Designing a nanobody against ribosomal protein uS11

The target is small ribosomal subunit protein uS11: MAKEIKKTLNTGRIYITASFNNTLVTITDQNGQVMFWGSTGLSGFKGARKSTPYAATTAIENAVKKAKEAGLTSVQVFIKGPGAGRDAVLGVVRSQGLKVTSLADISPMAHNGPRPSKRRKGK

The starting nanobody, numbered sequentially along its chain, is: EVQLVESGGGLVQPGRSLTLSCAASGFNFSDYDMGWYRQAPGKQRELVAAIEGGNTYNADSVKGRFTISRDNAKNSIYLQMNSLRPEDTALYYCAAQSSKSVSLYWGQGTQVTVSS

This is the structural model for those sequences.
Amino acid sequence: MAKEIKKTLNTGRIYITASFNNTLVTITDQNGQVMFWGSTGLSGFKGARKSTPYAATTAIENAVKKAKEAGLTSVQVFIKGPGAGRDAVLGVVRSQGLKVTSLADISPMAHNGPRPSKRRKGK
Amino acid sequence: EVQLVESGGGLVQPGRSLTLSCAASGFNFSDYDMGWYRQAPGKQRELVAAIEGGNTYNADSVKGRFTISRDNAKNSIYLQMNSLRPEDTALYYCAAQSSKSVSLYWGQGTQVTVSS
């Protein structure tokens, strides 16, 4: 038996999972219940283009637009992973008019080890 | 009435494989993006794999080990889980998301337990 979850978002959370191959954006309520997800695939990008910074930014924009249409006005932002779009997420969320109440990096990577170039995958 | 029915869970030893299935009904299957979430005790649900048209997403924790697939003729999705680890122990949920609205359906879940 399936249960439909529909909520009018006012305050919520945005989780960005920036993997090597994709960017996943998950919008939740303030308790962490998933309301919807988006990815570079949903933004129409295919193949290697799904891993570009532009594709990641587009996926974030599309997901935030849906969240705003559902009533989202403020968010906590959580970022995980080394993938594209990671540095641009705050600017995109703010450009859509959302108030960002906190920003956290929840990546499982070790603290600041040897510094790799952010463009390793794009070469 | 929308129904998402998971099956295929069970108790298995580390290193073994399982295939989860989710049969969907009550909506136009081709209009929905589908995914598998899992939730371990005391943790939030996490998206493990999703299939959106012809494109897939896999979480880094399962990349190379889990494969999502979709059979539109049977209104079903599958999760092939290889090289299972104790950390994969969780309740696995089928999820369906409309591409047109903020609407998300959940199944009841199927338990996967990986233990000696």

All structures and binding effects here are predictions from modelled interfaces, not measurements.

What happens when Q97L is made in CDR3 of the starting nanobody? Predicted affinity falls, so the starting design remains the template, meaning the best design so far. Leucine rests against target F36 and W37 as glutamine does, but cannot form its hydrogen bond to the W37 backbone, which is the likely cost. Binder L104 also loses contact with W37.

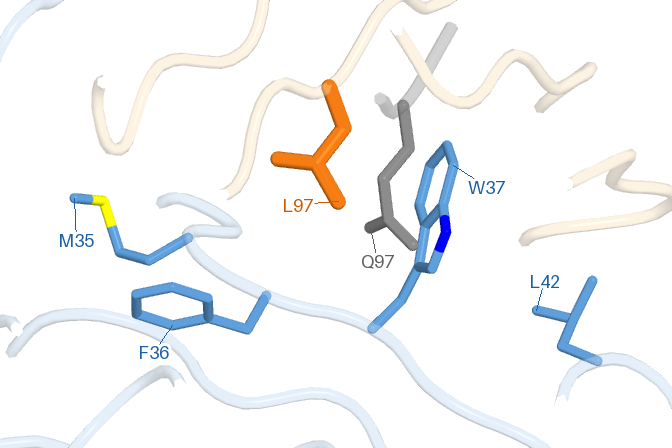
Q97L near target M35, F36 and W37, with the old side chain gray, the new one orange and target residues blue. Dashes in these pictures mark polar contacts in a single prediction; the text follows the consensus of the predictions, so the two can differ.

How does D33M in CDR1 fare? Predicted affinity falls sharply, and the mutation is dropped. The aspartate only grazes target W37, and the mutant cannot be placed reliably on the target, so the contacts leave this loss unexplained.

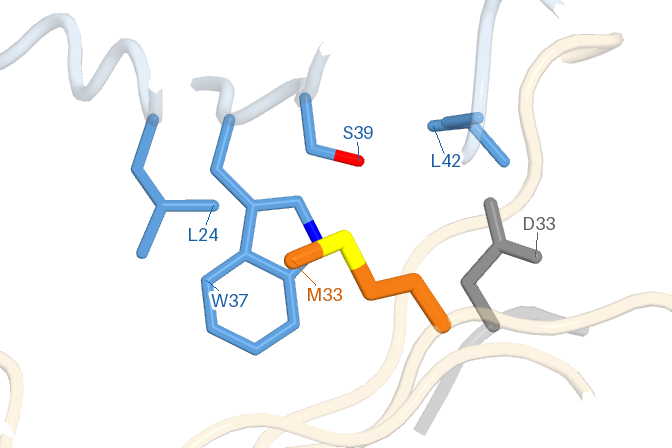
D33M with target L24, W37, S39 and L42.

What does Y57E do in CDR2? Predicted affinity holds about level, and the template stays. Tyrosine lies against target N22 and L24. Glutamate keeps these contacts and adds hydrogen bonds to N22, S39 and the G41 backbone, plus a salt bridge to target K50. Binder Y37 also gains a hydrogen bond to target T26. The cost of desolvating and ordering a flexible, charged side chain may cancel these gains.

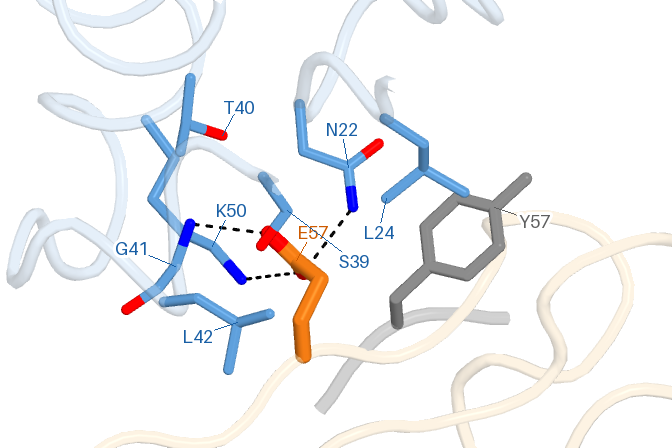
Y57E among target N22, L24, S39, G41 and K50.

And Y57D, at the same position? Predicted affinity rises, and this design becomes the template. Aspartate makes the same hydrogen bonds and salt bridge as glutamate, and the bond from binder Y37 to target T26 appears again. The backbone of binder N58 now also bonds to target N22. The shorter acid probably reaches these partners with less freedom to give up.

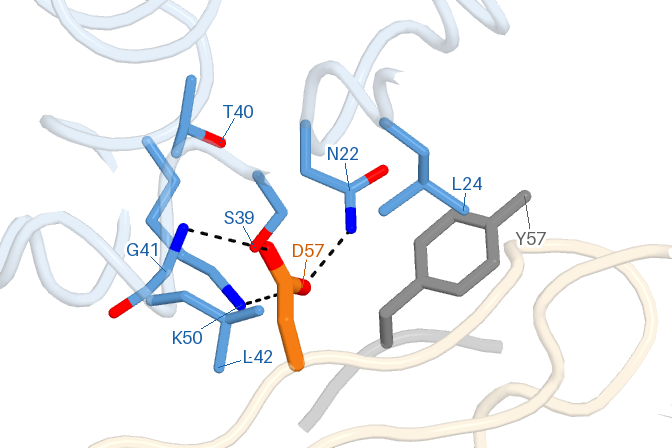
Y57D among target N22, S39, G41 and K50.

What follows from D57E+N58Q? Predicted affinity falls, and neither mutation is kept. Glutamate retains the polar partners of aspartate and also touches target L24 and L42, while Q58 preserves the backbone bond to target N22. The contacts show no clear defect. The result agrees with the earlier preference for the shorter acid, though N58Q may contribute.

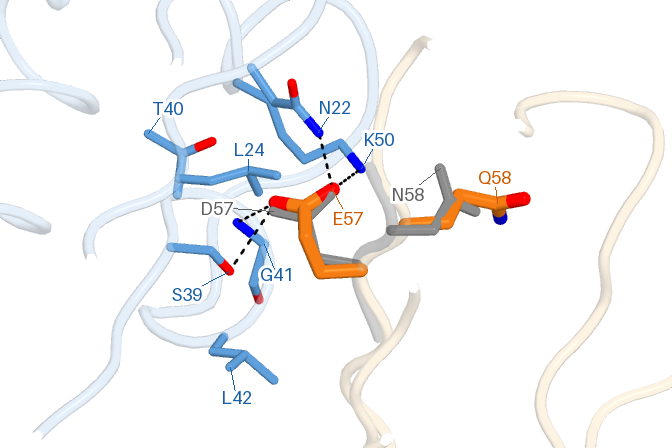
D57E+N58Q beside target N22, L24, S39, L42 and K50.

How does Q97I compare with the template? Predicted affinity falls, so glutamine stays. Isoleucine touches target F36 and W37 but gives up the hydrogen bond to the W37 backbone, and binder L104 again parts from W37. Two aliphatic replacements now suggest that the amide is worth more here than nonpolar contact.

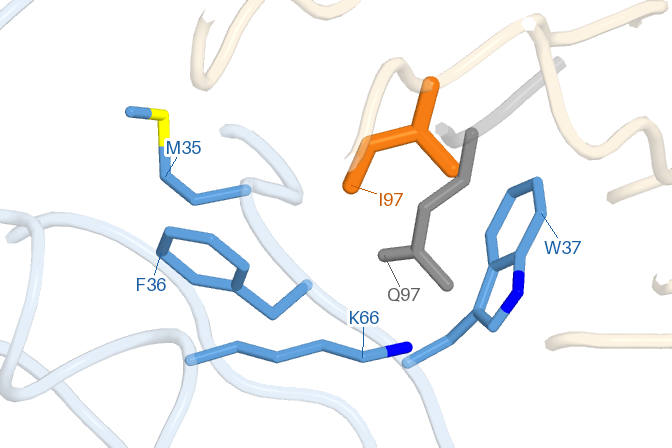
Q97I near target M35, F36, W37 and K66.

What is the effect of reversing a CDR2 charge with E52K? Predicted affinity rises, and the mutation joins the template. Glutamate rests on target L42, whereas lysine only brushes it and forms no salt bridge. Elsewhere, binder D33, Y37 and L47 gain contacts with target W37, T26 and L24, respectively. The benefit may be indirect, through better seating of the nanobody.

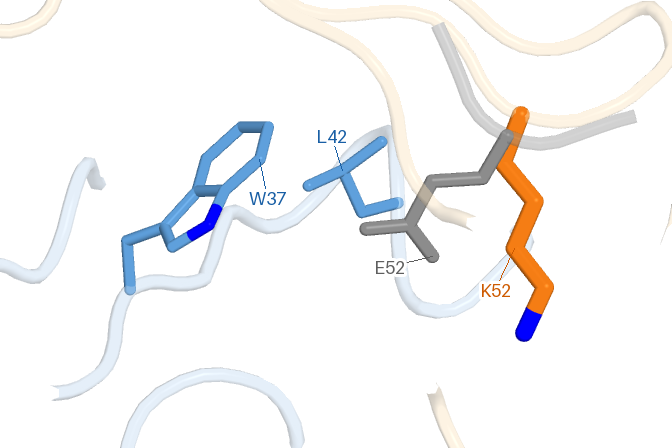
E52K with target W37 and L42.

What if the next step is D57Q? Predicted affinity falls steeply, and aspartate is retained. Glutamine still bonds to target S39 and the G41 backbone, but loses the K50 salt bridge and the hydrogen bonds to N22 and T40. Binder Y37 also leaves target T26. New bonds from binder D60 to target S19 and N22 apparently cannot compensate.

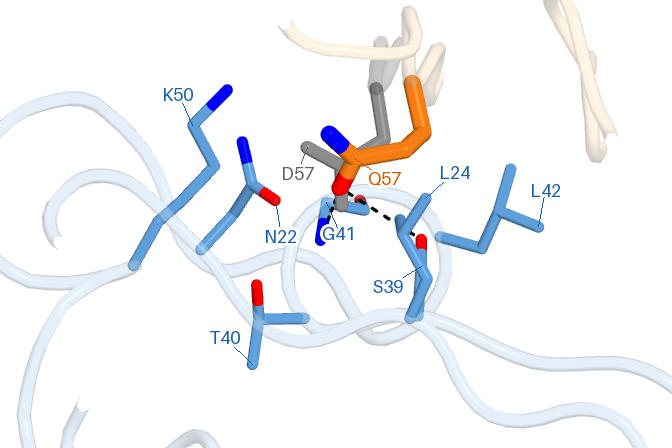
D57Q among target N22, S39, T40, G41 and K50.

Does V102M in CDR3 make a difference? Predicted affinity is essentially unchanged, so the template keeps valine. Valine only skims target I5 and K7, while methionine reaches F36 and E69. The added contact brings no evident reward.

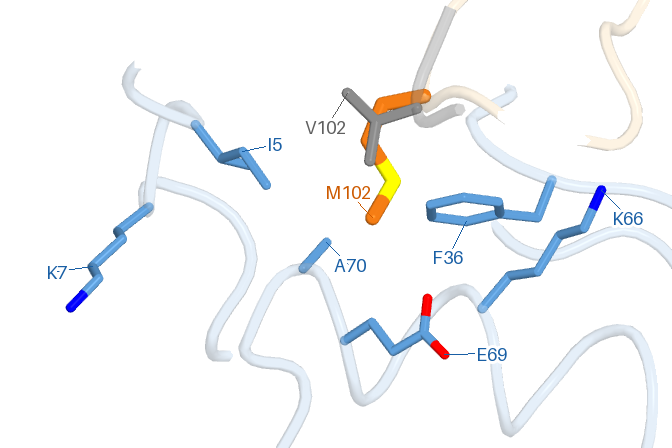
V102M near target I5, K7, F36 and E69.

What comes of S101G+L104M in the same loop? Predicted affinity rises, and both mutations enter the template. Serine has no stable partner, but the glycine backbone hydrogen-bonds to target K66, as does the backbone of binder S99. Methionine, like leucine, lies against target V34, M35 and W37 and pairs its backbone with that of I5. Glycine may let the loop bend toward K66, or methionine may fit better; this step cannot separate the two.

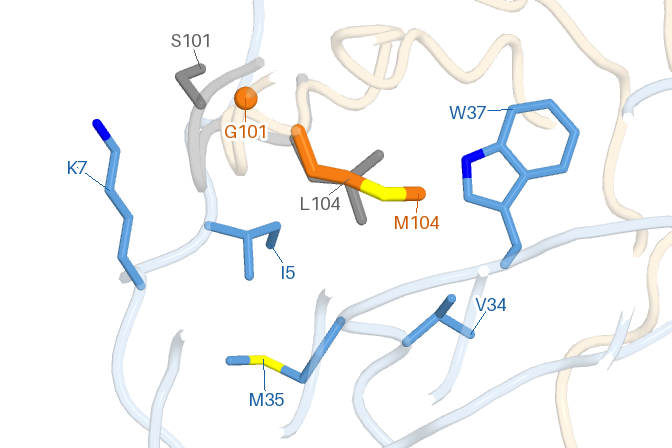
S101G+L104M with target I5, V34, M35 and W37.

How does the interface respond to M104F? Predicted affinity falls, and methionine stays. The ring still touches target V34, M35 and W37, but the backbone bond to I5 disappears, as does a bond from binder Q44 to the target G32 backbone. The rigid, bulkier side chain plausibly pushes the main chains apart.

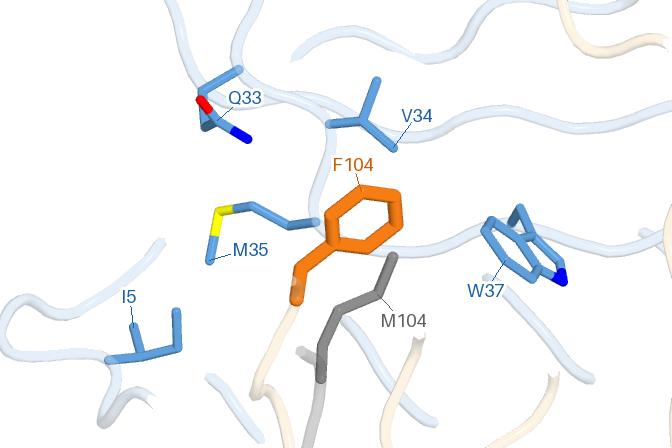
M104F beside target I5, V34, M35 and W37.

What does T56Y bring to CDR2? Predicted affinity hardly moves, and the template is unchanged. Both residues hydrogen-bond to target K50 through their own backbone, which probably explains why the side chain matters little.

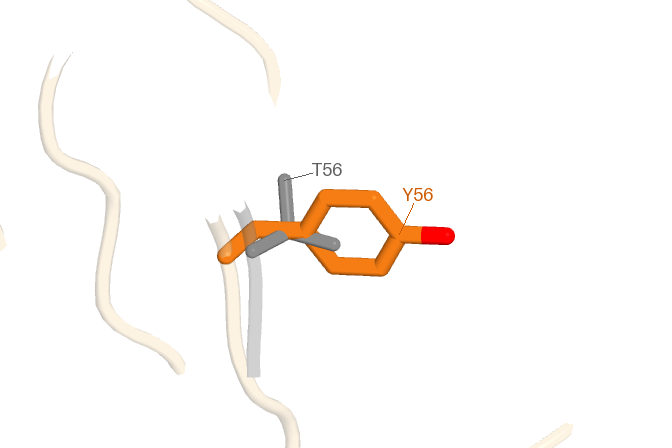
T56Y, with no target residue close enough to be drawn.

What about Y105E in CDR3? Predicted affinity stays about the same, and the mutation is not adopted. Tyrosine leans on target A2 and E4, while glutamate finds no lasting partner. Other contacts shift both ways: binder Q44 gains a bond to target Y15, for example, while binder L4 loses target A2. The ring's contacts seem dispensable, or their loss is offset.

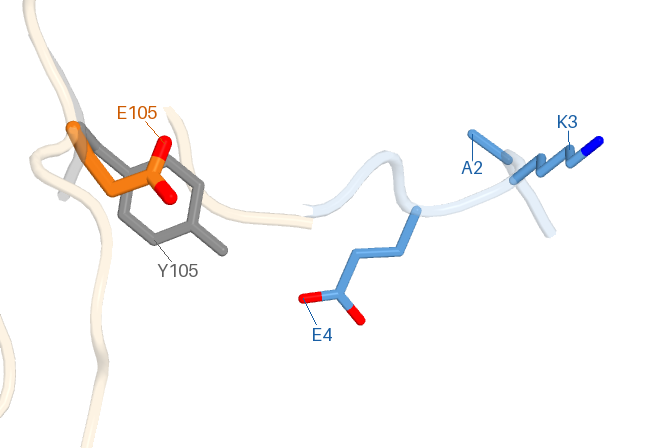
Y105E near target A2, K3 and E4.

Where does A50K in the binder's CDR2 lead? Predicted affinity falls by a wide margin, so alanine remains. Its methyl group sits against target L42, and the lysine variant yields no dependable model of the complex. There may be no room for a long, charged side chain, though no contacts are available to confirm this.

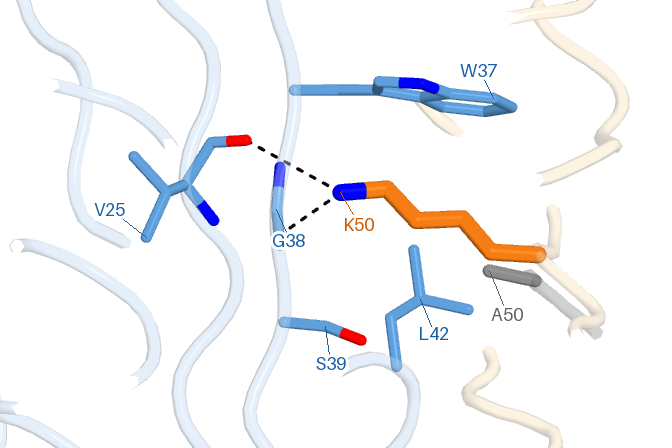
A50K with target W37, G38, S39 and L42.

What happens with D57N, which swaps an acid for an amide of similar size? Predicted affinity falls sharply, and the template keeps aspartate. Asparagine holds on to the hydrogen bonds with target N22 and S39, but loses the K50 salt bridge and the bonds to the T40 and G41 backbone. Neighbouring binder T56 and N58 lose their backbone bonds too. With shape nearly constant, this points to the charged carboxylate as the important feature.

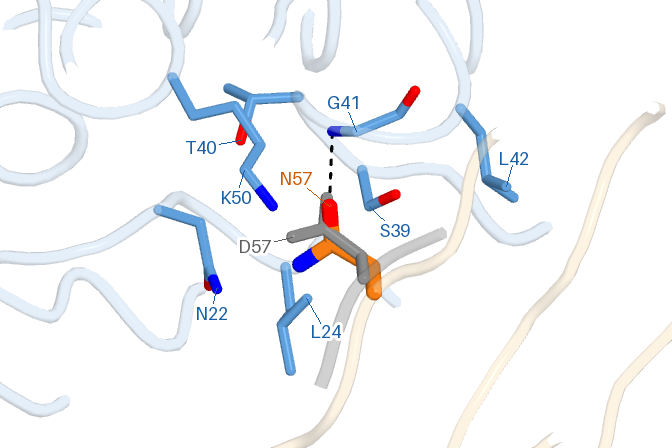
D57N among target N22, S39, T40, G41 and K50.

How does S103D in CDR3 turn out? Predicted affinity is about level, and serine stays. Serine has no persistent contact, and aspartate only just reaches target K7, without a salt bridge. Mere proximity of opposite charges seems to be worth little.

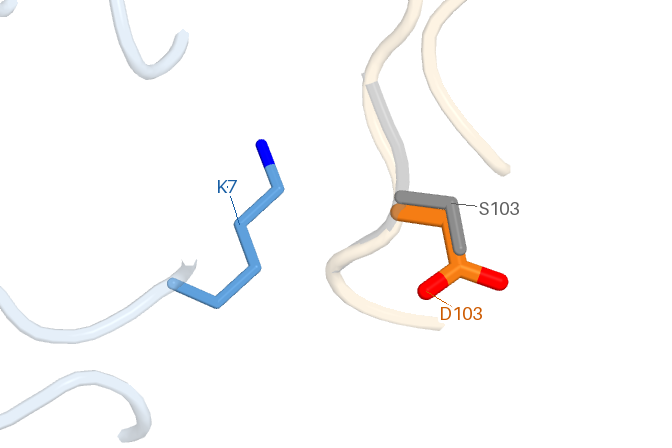
S103D beside target K7.

What results from D57S+Q97A? Predicted affinity falls heavily, and both mutations are discarded. Serine keeps a hydrogen bond to target S39 but none of the aspartate's other polar links. Alanine still touches target W37 but cannot bond to its backbone. Earlier steps suggest that both losses matter, though their shares are unknown.

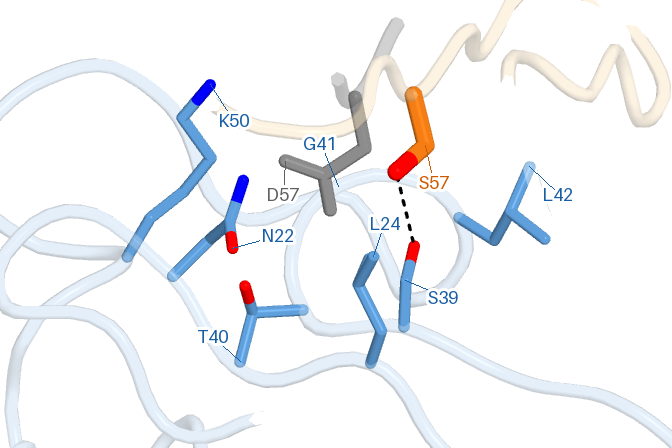
D57S among target N22, S39, G41, L42 and K50.

The best design is therefore E52K+Y57D+S101G+L104M, with predicted affinity far above that of the start: EVQLVESGGGLVQPGRSLTLSCAASGFNFSDYDMGWYRQAPGKQRELVAAIKGGNTDNADSVKGRFTISRDNAKNSIYLQMNSLRPEDTALYYCAAQSSKGVSMYWGQGTQVTVSS

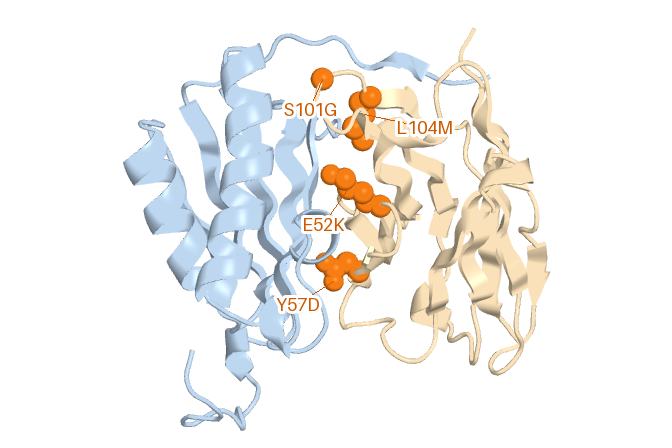
The final complex, with the target pale blue, the binder pale orange and side chains that differ from the start as orange spheres.

Against this target, the predictions most clearly favor aspartate at binder position 57, where a short acid engages target N22, S39, K50 and the backbone of T40 and G41 together. They favor glutamine at 97, bonded to the backbone of target W37, and a nonaromatic hydrophobic residue at 104 that covers target V34, M35 and W37 while preserving the backbone pairing with I5. Methionine there is favored together with glycine at 101, and lysine is preferred to glutamate at 52. Binder framework residues Y37, L47 and W106 support the modelled interface, though no step tests them.

The predictions argue against neutral or longer residues at binder position 57, aliphatic residues at 97, phenylalanine at 104, lysine in place of the small A50, and methionine in place of D33. The mutations tried at 56, 102, 103 and 105 leave predicted affinity about where it is.